Mutating a minibinder against the cellulose biosynthesis protein BcsD

Target, BcsD from Alloalcanivorax (possibly a single domain): MDRDAISARSLAYHQEQQCDAQWRDFLSVLVAELGQLSGREESLEFFRHLGHRLAERLPLQEQDTLHGLEQAINAHWRRMDWGWCLFSAQQNMITILHGAWPELDKRPGCLWPLAMASLLEGVYERWLRGQGGGEVSVKMLSAVSGEPMEFCYGR

Starting binder, 69 residues: DEEERRYESALDAAMKLHRLLRHGSDDEAEEAYEEAREIFDEAGDLSLRARIFYENAKREYLERKARKQ

The site on BcsD consisted largely of loops. The binder's first helix lay along target residues Glu62 to Leu69, set Leu11 against the target's Leu66 and Ile94, and reached target Ser88 to Gln91. Its third helix faced target Asn92 to Ile94, Tyr153 and the glycine-rich loop around Gly132.

All structures and binding changes described here were predicted by a computational model, not observed in experiments. Each design was built on and compared with the parent, meaning the best design up to that point.

1. L11W and D45Q were made together. Binder Leu11 had rested against target Leu66 and Ile94, while Asp45 only grazed target Gln91. The variant was predicted to bind less strongly than the parent. The model could not place it reliably, so its contacts were uncertain. Tryptophan may have been too bulky, but its effect could not be separated from that of D45Q.

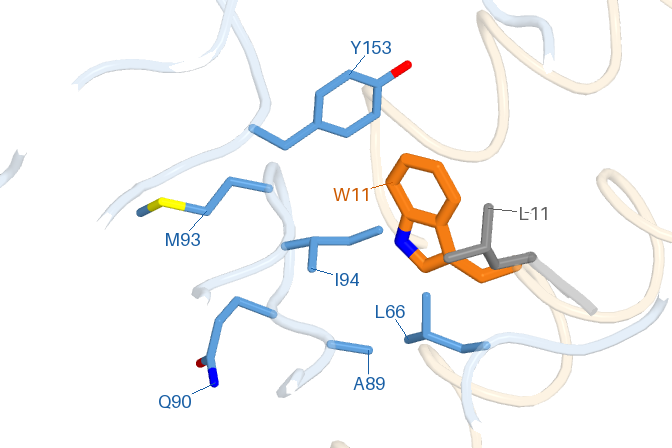
L11W near target Leu66, Ala89 and Ile94, with the old side chain in gray, the new one in orange and target residues in blue. Each close-up shows one of several predicted models, with close polar atoms joined by dashes; the discussion ignores those that don't recur across predictions.

2. R49H changed a third-helix arginine that had hydrogen-bonded to the backbone of target Asn92 and touched Met93 and Gly154. As a result, predicted affinity increased greatly, and this design became the parent. His49 bonded to the backbone of target Met93 and packed against Met93, Ile94 and Tyr153, while binder Ile52 gained contact with target Val136. The compact ring probably fitted this largely nonpolar patch better than the long, charged arginine.

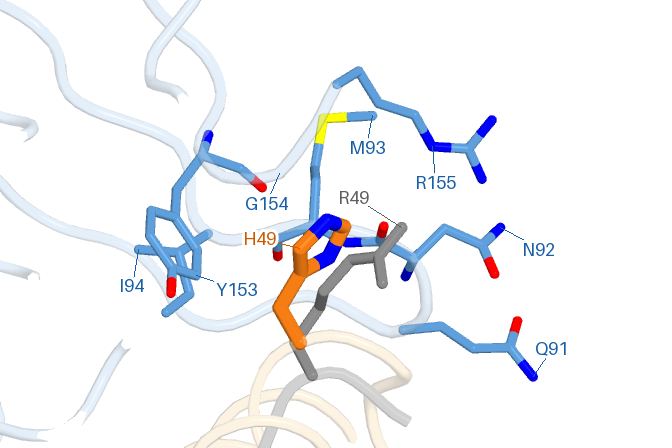
R49H with target Asn92, Met93, Ile94, Tyr153 and Gly154.

3. E8D was paired with L48Y. Binder Glu8 had brushed target Leu66, His67 and Ala89, and Leu48 had shared a backbone hydrogen bond with target Gln91. The model flagged the pair as probably far looser than the parent. Asp8 kept only a faint contact with Ala89, while Tyr48 retained the bond and reached target Arg155. These modest shifts did not explain so large a loss, although aspartate generally supports a helix less well than glutamate.

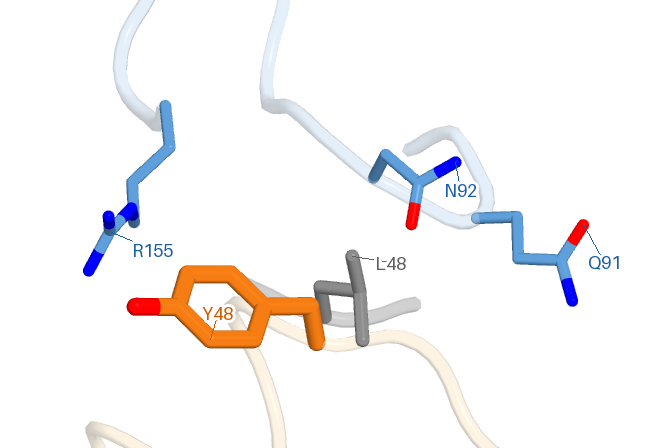
L48Y with target Gln91, Asn92 and Arg155.

4. L11F put an aromatic ring where the binder's leucine had met target Leu66 and Ile94. In the calculation, it appeared to compromise binding severely. Phe11 touched target Ala89 and Ile94 but no longer Leu66, and binder His49 lost its own contact with Ile94. Both side chains are hydrophobic, so the likely difficulty was shape: a flat, rigid ring could not reproduce the fit of branched leucine.

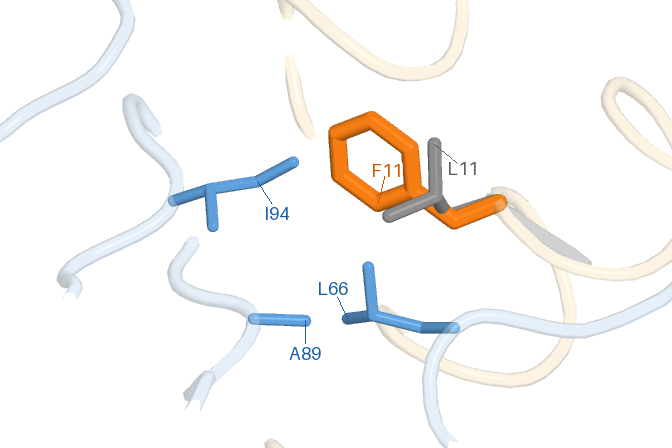
L11F with target Leu66, Ala89 and Ile94.

5. Y7W and F53I replaced two aromatic residues. Binder Tyr7 had covered target Ala89, Gln90 and Gln91, and Phe53 had lain across target Gln131, Gly132, Gly133 and Tyr153. Under these mutations, interaction was predicted to be strongly disfavored. Trp7 kept the same partners, but Ile53 reached only Gly132, and binder His49 lost its bond to target Met93. Removing a flat ring from the glycine backbone was a plausible cause, though neither mutation was tested alone.

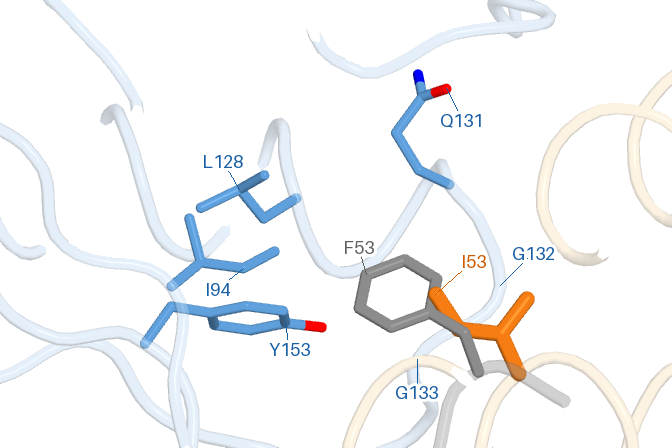
F53I with target Gln131, Gly132, Gly133 and Tyr153.

6. D12E came with D45S. Binder Asp12 had touched target Thr65 and hydrogen-bonded to the Leu66 backbone, while Asp45 lay just within reach of target Gln91. The binder bearing both was computed to engage BcsD far less tightly than the parent did. Glu12 kept the aspartate's contacts, and Ser45 had no lasting partner. Binder Leu11 and Met15 both lost target Leu66, with Met15 now touching Asp64. The longer glutamate may have preserved its bond by displacing the helix, although D45S could also have contributed.

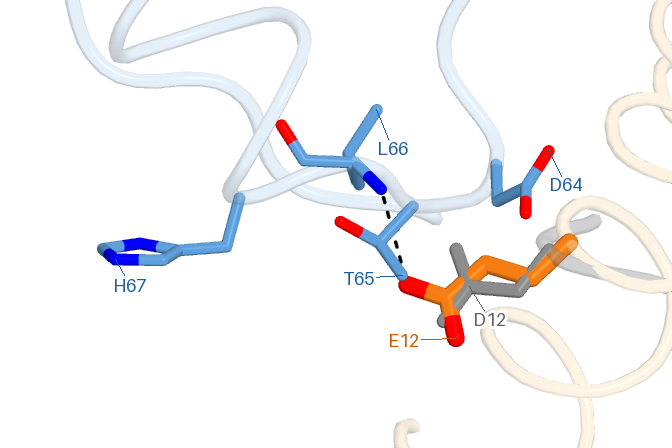
D12E with target Asp64, Thr65, Leu66 and His67.

7. K16I and D45L exchanged charged side chains for hydrophobic ones. Binder Lys16 had leaned on target Asp64, and Asp45 had skimmed target Gln91. When assessed by the model, the variant bound much less strongly than the parent. Ile16 still touched Asp64, and Leu45 made no steady contact. Losing a positive charge beside an acidic target residue was one possible reason, but the pairing left the cause open.

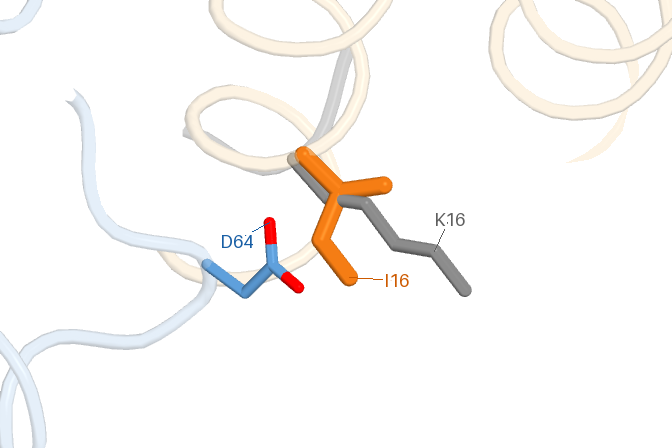
K16I beside target Asp64.

8. L11K introduced a charge where the binder's leucine had packed against target Leu66 and Ile94. Computed affinity decreased sharply as a result, and no dependable bound arrangement emerged. Burying lysine among nonpolar side chains would mean stripping water from its charge with little compensation, which probably accounted for the loss.

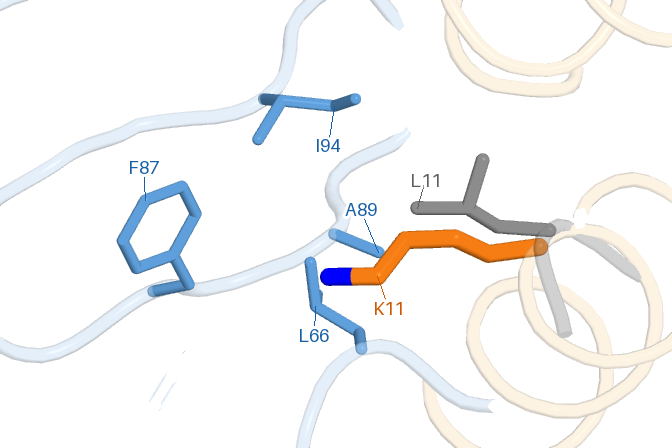
L11K, laid onto the earlier design's pose, with target Leu66, Phe87, Ala89 and Ile94.

9. E4Y and Y7G altered the start of the first helix, where Glu4 had hydrogen-bonded to target Ser88 and Tyr7 had covered target Ala89 to Gln91. The prediction marked this design as probably much looser than the parent. Tyr4 merely grazed Gln91, Gly7 held no contact, and binder His49 lost target Tyr153. Together the mutations seemed to release this end of the helix, which glycine's flexibility may also have weakened.

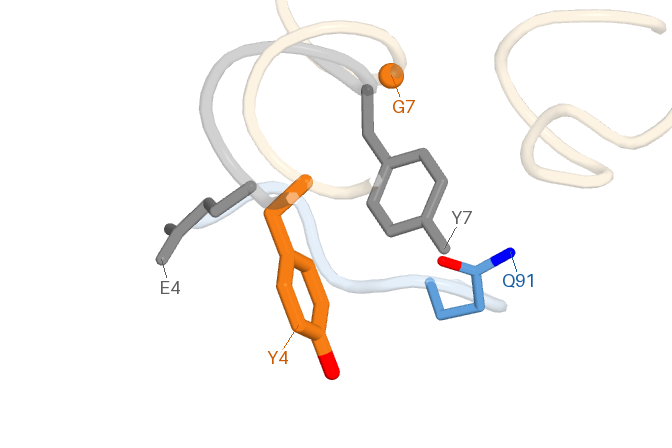
E4Y and Y7G near target Gln91, with the old binder laid onto the new pose.

10. R22L replaced a first-helix arginine that had rested on target Glu62. According to the model, it appeared to weaken binding. Leu22 still touched Glu62, so the contacts alone offered no explanation. A positive charge near that acidic side chain had probably been useful even without a steady salt bridge.

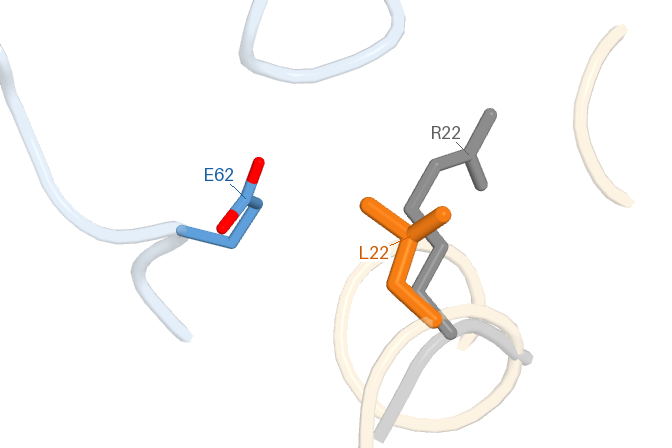
R22L beside target Glu62.

11. E8D was combined with R19S. Binder Glu8 had lightly touched target Leu66, His67 and Ala89, whereas Arg19 had packed against target Glu62 and Asp64 and formed a salt bridge with the latter. In this variant, interaction was expected to be heavily disfavored. The complex could not be modelled with confidence. Serine cannot supply that salt bridge, but E8D had also been present in design 3, so either mutation might have done the damage.

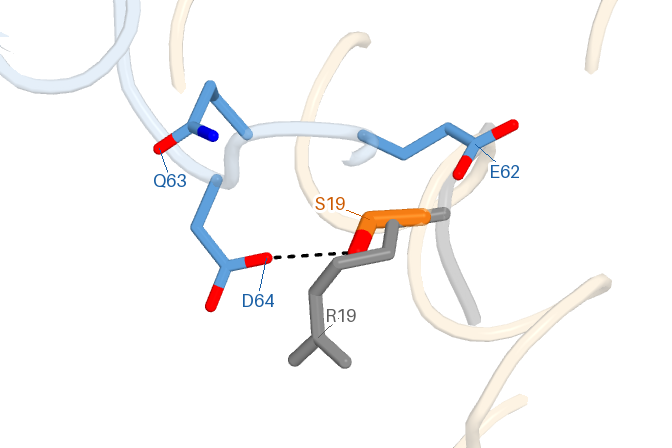
R19S with target Glu62, Gln63 and Asp64.

12. S47L enlarged a residue in the loop before the third helix, where serine had sat against target Gln91. The binder carrying it was predicted to hold BcsD far less tightly than the parent did. Leu47 only brushed target Asn92, and hydrogen bonds disappeared from binder Glu4, His18 and His49 to target Ser88, Gly130 and Met93, respectively. Such scattered losses suggested that the added bulk had shifted the whole binder.

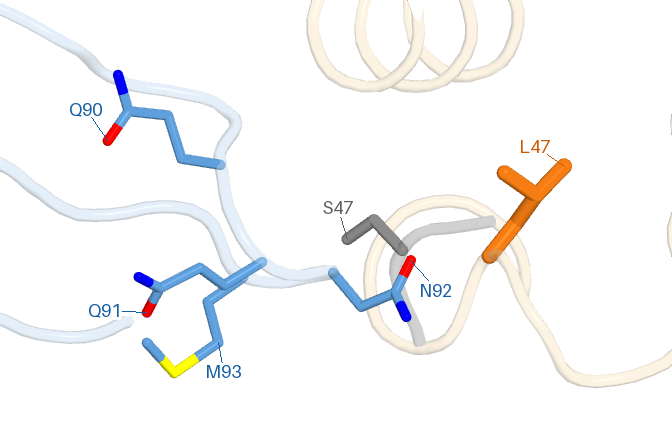
S47L with target Gln90, Gln91, Asn92 and Met93.

13. H49I and I52R both lay in the third helix. His49 had bonded to the target's Met93 backbone and touched Met93, Ile94 and Tyr153, while Ile52 had touched target Val136. On assessment, the variant was predicted to bind more strongly than the parent, and it took the parent's place. Ile49 gave up the hydrogen bond but kept the packing and added target Asn92, and Arg52 stayed on Val136. Binder Ser47 gained a bond to the target's Gln91 backbone, and Leu48 settled against Asn92. Better packing may have outweighed the lost bond, though neither mutation could be credited alone.

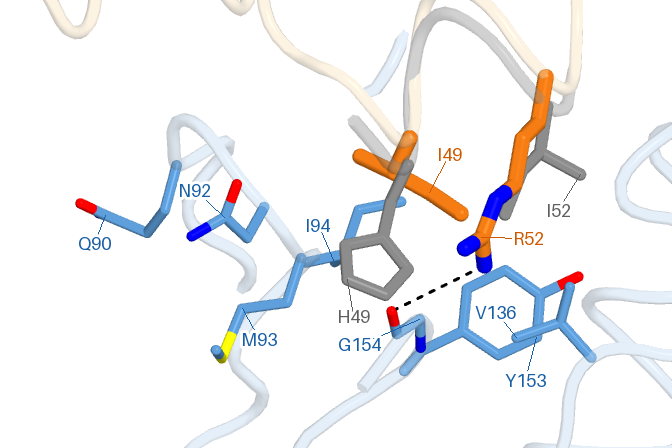
H49I and I52R with target Asn92, Met93, Ile94, Val136 and Tyr153.

14. L46R and S47G changed neighboring loop residues. Binder Leu46 had scarcely reached target Gln91, while Ser47 had packed against it and bonded to the backbones of Gln90 and Gln91. With these mutations, predicted affinity increased, and both were carried forward. Arg46 had no steady partner and Gly47 only grazed Gln91, yet binder Arg52 and Asn56 gained hydrogen bonds to the target's Gly133 backbone. Binder His23 stopped packing against target Glu62. The altered loop may have let the third helix settle differently, but each mutation's share was unknown.

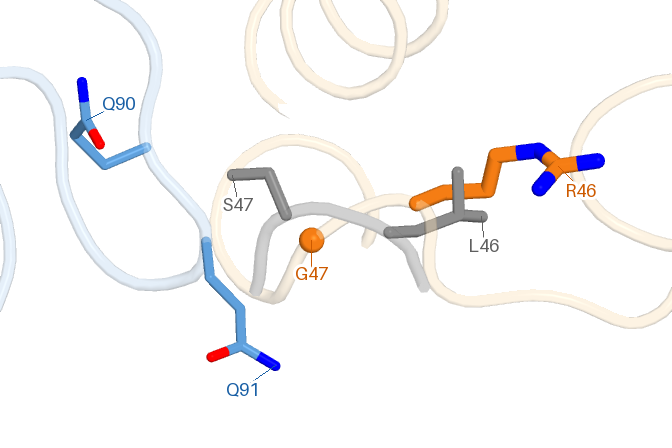
S47G and L46R with target Gln90 and Gln91.

15. L11K was paired with K16S. Binder Leu11 had still contacted target Leu66 and Ile94, and Lys16 had lain against target Asp64. The model flagged this design as probably far looser than the parent and found no trustworthy placement for it. Since L11K alone had behaved similarly in design 8, a charge on the nonpolar patch was the likely cause, leaving the effect of K16S unresolved.

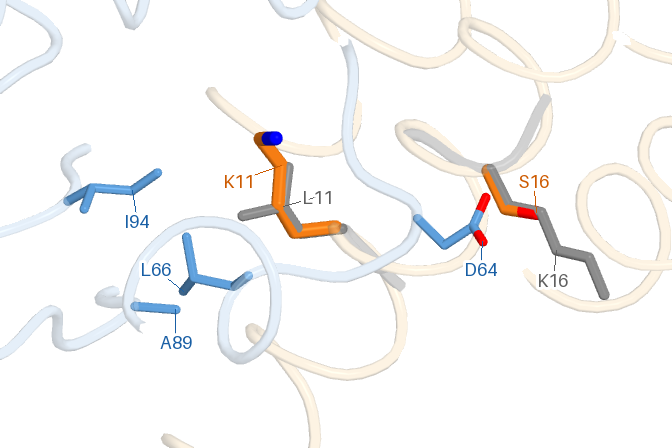
L11K and K16S with target Asp64, Leu66, Ala89 and Ile94.

16. R22K accompanied R52M. Binder Arg22 had only brushed target Glu62, while Arg52 had bonded to the target's Gly133 backbone and touched Val136. In the prediction, the pair appeared roughly neutral, and the parent was kept. Lys22 formed a salt bridge with Glu62, against which binder His23 packed again, and Met52 contacted target Gly133, Val136 and Tyr153. However, the bonds from binder positions 52 and 56 to Gly133 vanished, as did Arg19's contact with target Gln63. Gains and losses may have cancelled.

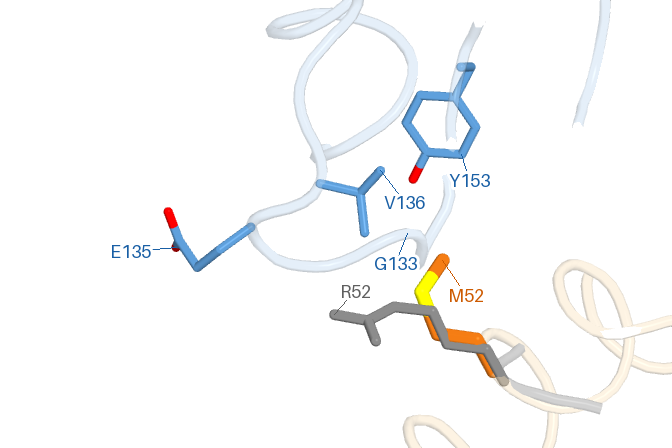
R52M with target Gly133, Glu135, Val136 and Tyr153.

The best overall was design 14, which carried L46R, S47G, R49I and I52R relative to the start. Its interface was modelled with confidence, and it was predicted to bind far better than the starting binder.

Final sequence: DEEERRYESALDAAMKLHRLLRHGSDDEAEEAYEEAREIFDEAGDRGLIARRFYENAKREYLERKARKQ

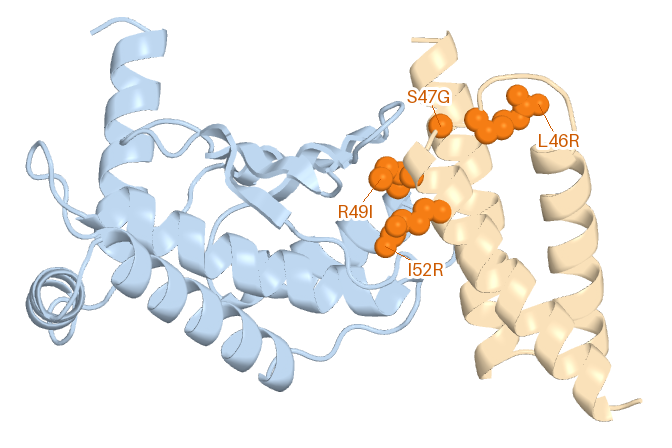
The whole final complex, with the target pale blue, the binder pale orange and side chains that differ from the start as orange spheres.

On the binder's first helix, the predictions favored leucine at position 11, against target Leu66 and Ile94, over aromatic or charged replacements. They also favored positive residues at 16, 19 and 22 facing target Glu62 and Asp64, and keeping Glu4, Tyr7, Glu8 and Asp12, although most of that evidence came from paired mutations. Binder Met15 and His18 made broad contacts but were never varied.

On the third helix, the predictions favored histidine or isoleucine over arginine at 49, packed against target Met93, Ile94 and Tyr153. The best design met the target's glycine-rich loop with a flat ring at 53 and hydrogen-bond donors at 52 and 56, though methionine at 52 was tolerated alongside R22K. In the preceding binder loop, the predictions favored a small residue at 47 and argued against bulk there, beside target Gln91.